Researcher: The target is an isochorismatase from Pseudomonadota, possibly just one domain of it. Its sequence is: MLIRADESALIVIDMQERLVPAMQAPARTIRNTRTLCAGAREMNIPIVMTEQYPKGLGKTVPELQTPDATVLPKMHFSCMEDEGFAAHFRSLDRKQAVIAGMEAHICVVQTAASLIEDGYEVFVVSDATASRTLESEAACIARLSACGAGIVTTEMVVFEWLGRAGTPEFKNLLHLIK

The starting design is a 72-residue minibinder: NEELEAEIDRLFDAIAAVLAQLRGNDYAFMRLWAFIGEFPALADQGDDEDNLRRFIRLARDFHNELLRERDQ

Here is the predicted structure of the unmutated complex.
């Protein structure tokens, strides 16, 4: 399945000030997630961000501040177990969920599994997800691939959203990510 | 209550700094999740001064627990 700009929504999970420094490759994960957010904005794709207990763990990192994003606090690990998130995400009426964030083996894997169970086409952006260990990242990816999730990279997502070289959207995004 | 909220922010900054030093310690992060899980029960009590002071005491205890984990 190709990712379609008019059928997808971007979920950015728990990219928070007090969690990110503990992750594998935090700079790469932030950079790739920022590129996804820029692409989503360019293509008018809804962006939903979650924050686990932001009073204690902080807000979404400044590099990912995105004017059009809906930011929702949660206490569940699966975003779909949070009633506010689930209601909002369903209201977007999008068939495809593109998932970035952390931790891969906790909130990401549980959210992706919940979405698969609910009948969504799920794409996990492996170079925009992170855990504290490589073993946990690998286990998340292996499990979700076996469950029917698409395992993708940031560039794969952006190019599938854009669809064609040389469009105005392509040129605009190229300037943003240079 | 601004002074108490500023103290909470300082405590969580200190907690985050120790957790970054403990990234390979799964127990420390399980304790973080347990500590955070206690606050849905407290949210129904509001953010009055007594609740903020109780939260500060719990956060200080947790910070000290993490320091002991680091120093072992």
């Amino acid at each position: 399945m190709l990712i379609r700009a008019d059928e997808s929504a971007l979920i950015v999970i728990d990219m928070q000030e007090r969690l990110v420094p503990a992750m594998q490759a935090p700079a790469r994960t932030i950079r790739n997630t920022r590129t996804l957010c820029a692409g989503a904005r360019e293509m008018n794709i809804p962006i939903v961000m979650t924050e686990q207990y932001p009073k204690g763990l902080g807000k979404t990192v400044p590099e990912l501040q995105t004017p059009d994003a809906t930011v929702l606090p949660k206490m569940h690990f699966s975003c779909m177990e949070d009633e506010g998130f689930a209601a909002h995400f369903r209201s977007l009426d999008r068939k495809q969920a593109v998932i970035a964030g952390m931790e891969a083996h906790i909130c990401v894997v549980q959210t992706a599994a919940s979405l698969i169970e609910d009948g969504y086409e799920v794409f996990v952006v492996s170079d925009a997800t992170a855990s504290r260990t490589l073993e946990s990242e690998a286990a998340c990816i292996a499990r979700l691939s076996a469950c029917g999730a698409g395992i993708v990279t940031t560039e794969m997502v952006v190019f599938e959203w854009l669809g064609r070289a040389g469009t105005p959207e392509f040129k605009n995004l190229l300037h943003l990510i240079k | 209550n601004e002074e108490l909220e500023a103290e909470i922010d300082r405590l969580f900054d200190a907690i985050a700094a120790v957790l970054a030093q403990l990234r390979g310690n799964d127990y420390a992060f399980m304790r973080l999740w347990a500590f955070i899980g206690e606050f849905p029960a407290l949210a129904d009590q509001g953010d009055d001064e007594d609740n903020l002071r109780r939260f500060i005491r719990l956060a200080r205890d947790f910070h000290n627990e993490l320091l002991r984990e680091r120093d072992q």

Where does it sit?

Modeller: Mainly through its first two helices, it covers a site that includes target loop residues R18, Y53, M75, F77 and R132, along with helical A22, G56 and L57. All structures and binding outcomes here come from computation, not measurement.

Researcher: In the first trial, would the binder substitution D26E tighten or loosen the grip on the target?

Modeller: Neither, by prediction. D26 in binder helix 2 forms a salt bridge with target R132. Glutamate keeps the charge, but its placement is too uncertain to interpret. The starting design remains the incumbent, our best so far.

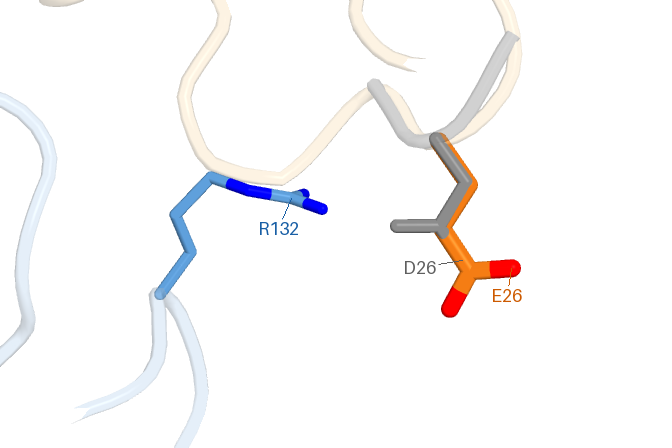
D26E beside target R132, with the old side chain gray, the new one orange and target residues blue. These views use one predicted model apiece and draw its polar contacts as dashes; some don't hold up in repeat predictions, and the text doesn't count them.

Researcher: Could you tell me whether F29W improves affinity?

Modeller: Yes, predicted affinity improves. F29 in binder helix 2 rests against target A22 and R132. Tryptophan keeps both and reaches target L19, so its larger ring probably buries more nonpolar surface. F29W is carried forward.

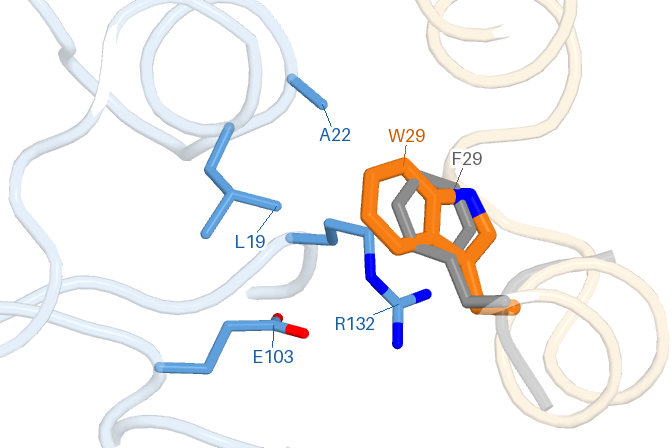
F29W with target L19, A22, E103 and R132.

Researcher: What's the likely effect of R23A with W33Y?

Modeller: A predicted gain in binding. In the binder's loop, alanine gives up arginine's hydrogen bonds to the backbone of target A22 and M23, but nestles against A22 and keeps both the packing and the backbone hydrogen bond with target R132. Binder Y33 retains target F77 while losing Q52 and L57, and binder I36 loses target M75. These contacts don't explain the gain, and neither substitution can be credited alone. Both are kept.

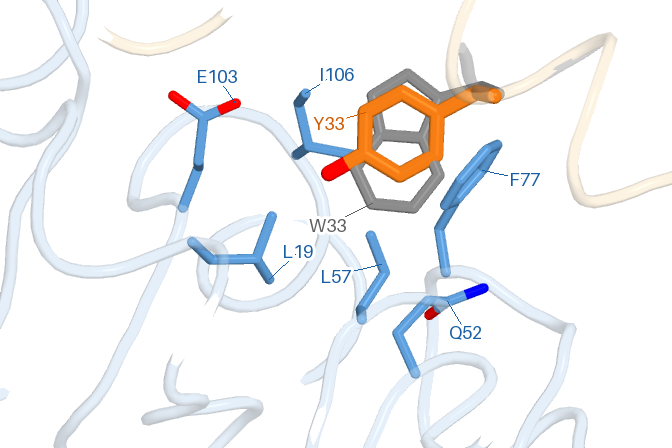
W33Y with target residues including Q52, L57 and F77.

Researcher: Is D13E with Y33M neutral as far as binding goes?

Modeller: No, it's predicted to be highly detrimental. In the incumbent, D13 forms a salt bridge with target R18, and Y33 lies against target F77. Neither replacement can be placed reliably. A longer acid might misalign the bridge, or the aromatic ring might be missed. Both substitutions are dropped.

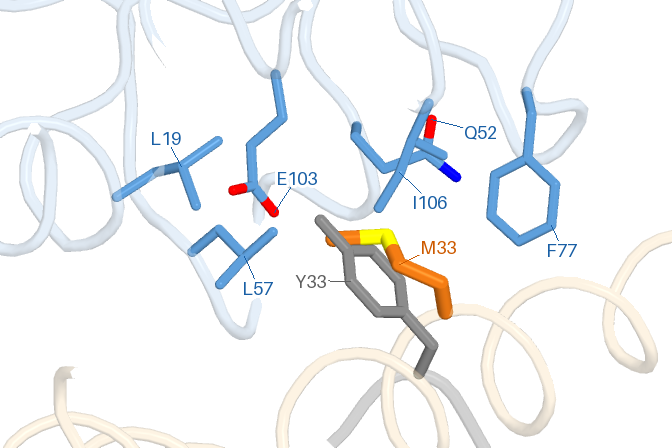
Y33M with target residues including L57, F77 and I106.

Researcher: If D9A and F39M were made, would binding suffer?

Modeller: No, it's expected to hold steady. Binder position 9 keeps its backbone hydrogen bond to target R18, and M39 settles against target Y53, which F39 only grazes. Binder Y33 also gains target I106, and binder D47 forms a salt bridge with target K55. The extra contacts bring no clear benefit, so the incumbent stays.

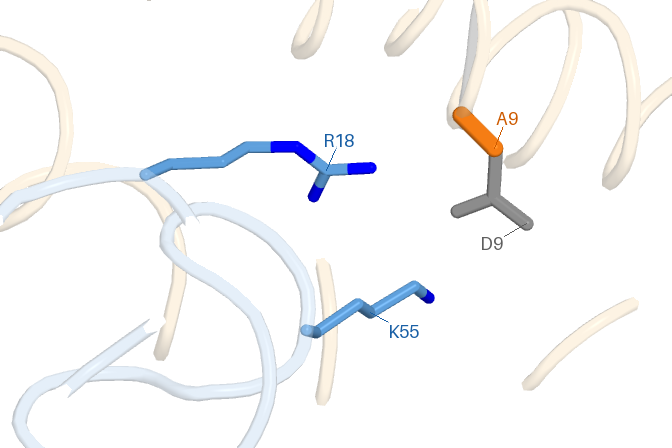
D9A with target R18 and K55.

Researcher: Does binding survive A16Q intact?

Modeller: No, modelled binding weakens. Either residue in binder helix 1 touches target R18, but with glutamine, binder A23 loses target A22 and binder I36 loses target L57. The extra bulk may nudge the binder away. Alanine stays.

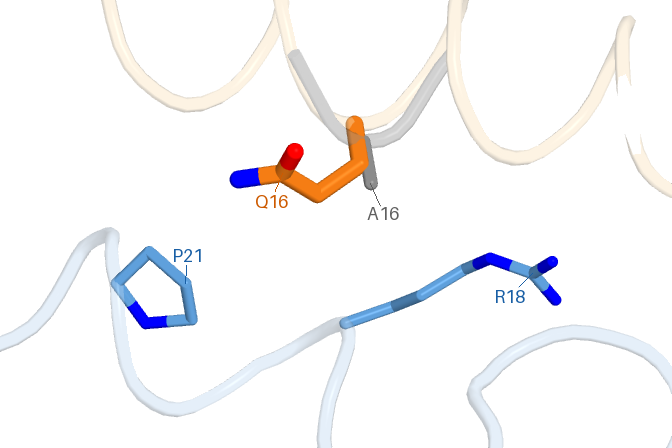
A16Q with target R18 and P21.

Researcher: Would F12W tighten or loosen the grip?

Modeller: Tighten it, according to the prediction. Both rings reach from binder helix 1 to target R18 and G56, and binder I36 now regains target M75. Glycine has no side chain, so the broader indole may cover its exposed backbone better. F12W joins the incumbent.

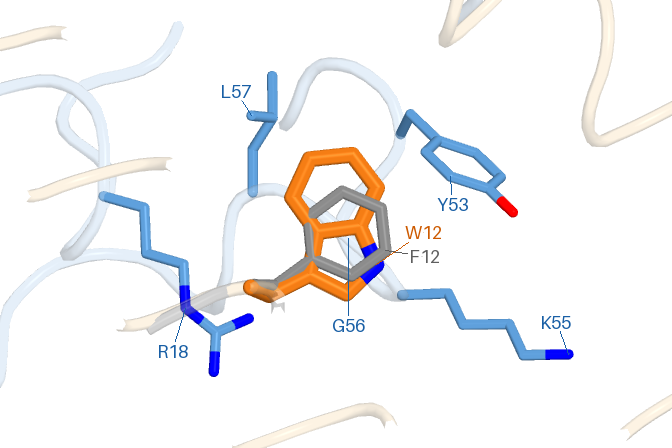
F12W with target residues including R18 and G56.

Researcher: Does pairing D13R with L32E improve affinity?

Modeller: No, predicted affinity drops sharply. Binder D13 pairs with target R18, and binder L32 leans on target L57, whereas the variant has no dependable pose. Plausibly, one substitution sets positive against positive and the other puts charge on a greasy patch, but this trial can't separate them. Neither is kept.

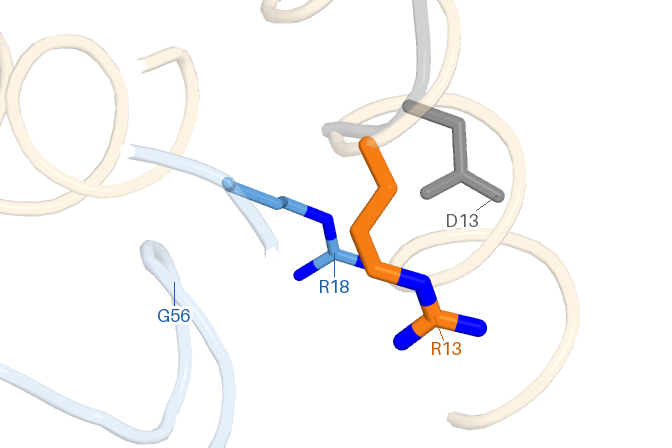
D13R overlaid on the earlier design's pose, with target R18 and G56.

Researcher: What's the likely effect of L32Q alone?

Modeller: A large loss in predicted binding, with no trustworthy pose. Glutamine is uncharged, which suggests that polarity is enough to spoil the hydrophobic contact with target L57. The binder keeps L32.

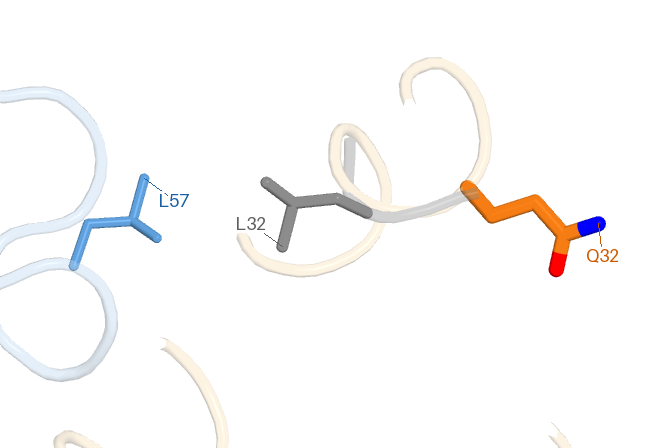
L32Q overlaid on the earlier design's pose, with target L57.

Researcher: Is P40A a neutral change?

Modeller: No, it's computed to be beneficial. Binder P40 touches target M75, while alanine meets target Y53 instead. Proline lacks the amide hydrogen used in helical hydrogen bonding, so alanine may also steady helix 2. P40A is carried forward.

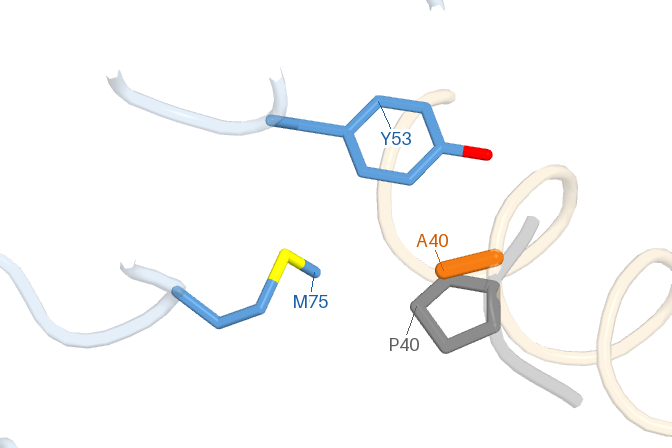
P40A with target Y53 and M75.

Researcher: Would binding suffer with I36Y?

Modeller: Yes, predicted binding suffers badly. Tyrosine keeps isoleucine's contacts with target Y53, L57 and M75, and adds packing and a hydrogen bond with target Q52. Binder Y33 even gains a hydrogen bond to target E103 and contact with I106. The contacts don't account for the loss, though crowding or the cost of burying a hydroxyl might. The binder keeps I36.

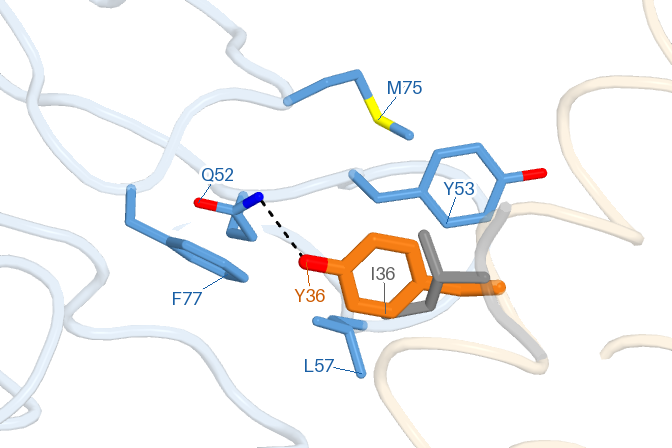
I36Y with target Q52, Y53, L57, M75 and F77.

Researcher: Does binding survive F55Q intact?

Modeller: Yes, and it's predicted to improve. This position in binder helix 3 touches target Y53 in the starting design, but has no lasting target contact in either the incumbent or the variant. The contacts offer no explanation, so the effect may be indirect. F55Q is kept.

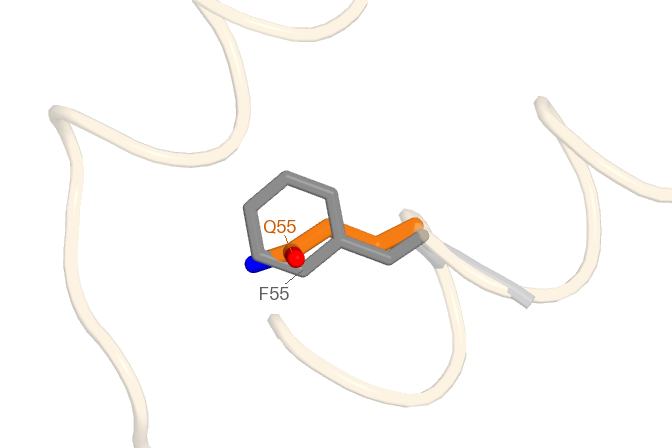
F55Q, with no target residue near enough to draw.

Researcher: On this incumbent, would D26E tighten or loosen the grip?

Modeller: Again neither, by prediction. Binder D26 bridges to target R132, while glutamate finds no consistent partner, suggesting that this salt bridge contributes little. The incumbent stands.

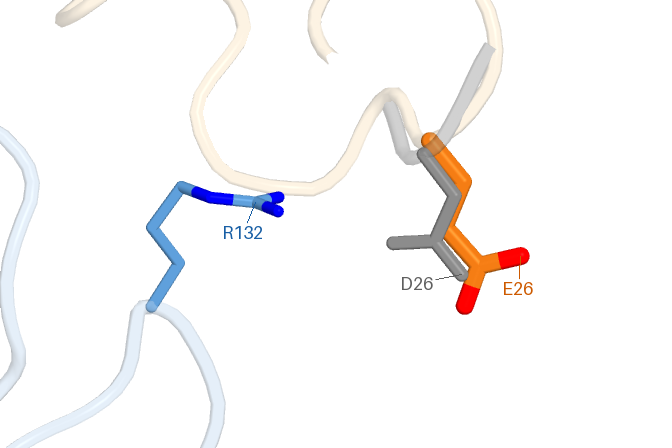
D26E with target R132.

Researcher: Can you tell me whether W29Y with F39L improves affinity?

Modeller: No, computed affinity falls. Binder Y29 keeps target R132 but loses L19 and A22, while binder L39 still meets target Y53. Elsewhere, binder A20 loses target A22 and binder A40 loses target Y53. The smaller ring at 29 is a plausible cause, but F39L may contribute. Both are dropped.

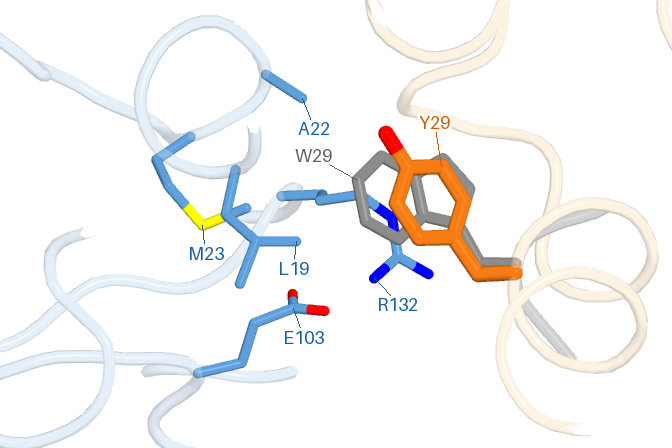
W29Y with target residues including L19, A22 and R132.

Researcher: What's the likely effect of D9T?

Modeller: No real change in predicted binding. In the incumbent, D9 makes a salt bridge and a backbone hydrogen bond with target R18, which threonine merely brushes. Perhaps binder D13 already supplies enough countercharge. D9 stays.

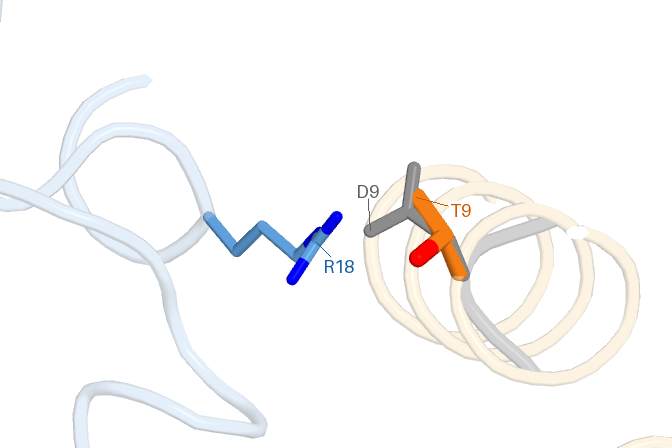
D9T with target R18.

Researcher: Is W12Q neutral for binding?

Modeller: No, it's predicted to be severely detrimental. Glutamine still touches target R18 and G56, but its slim, polar side chain presumably can't replace the broad face of a ring. The binder keeps W12.

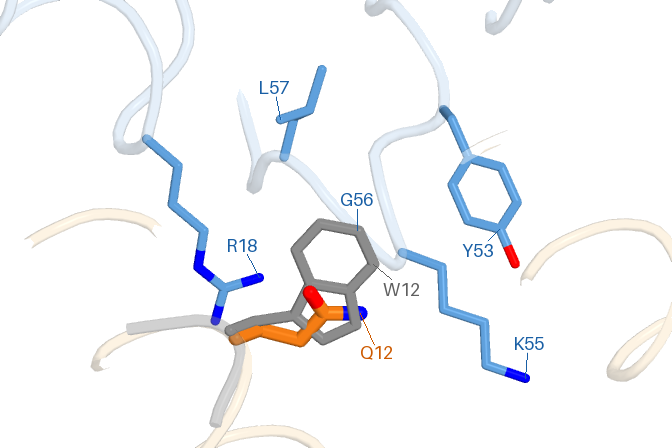
W12Q with target residues including R18 and G56.

Researcher: Which design ranks best overall?

Modeller: The one carrying F12W, R23A, F29W, W33Y, P40A and F55Q, predicted to bind far better than the start: NEELEAEIDRLWDAIAAVLAQLAGNDYAWMRLYAFIGEFAALADQGDDEDNLRRQIRLARDFHNELLRERDQ

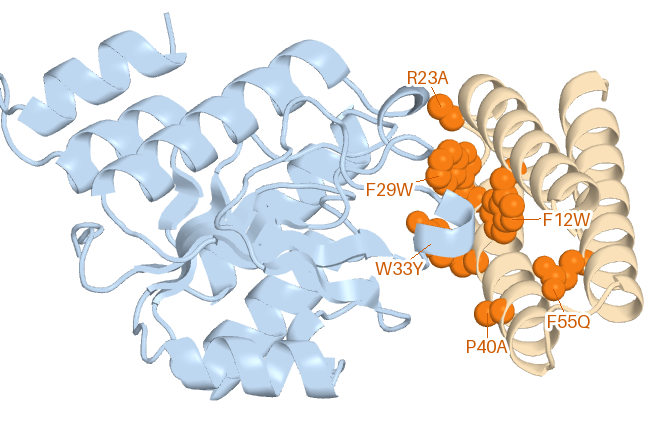
The final complex, with the target pale blue, the binder pale orange and side chains that differ from the start as orange spheres.

Researcher: What does this target want from a binder?

Modeller: The predictions favor well-fitted nonpolar side chains: tryptophan at binder position 12 against target R18 and G56, tryptophan at 29 against target L19, A22 and R132, leucine at 32 on target L57, and isoleucine at 36 among target Y53, L57 and M75. They prefer small alanines at binder positions 16 and 40, and glutamine at 55, off the interface. Binder A23 and Y33 are supported only as a pair. Aspartate at 13, facing target R18, looks worth keeping, though it never changes alone, while the acids at 9 and 26 tolerate the replacements tried.

The predictions argue against glutamine at binder positions 12 or 16, polar side chains at 32 and tyrosine at 36, even though that tyrosine adds contacts.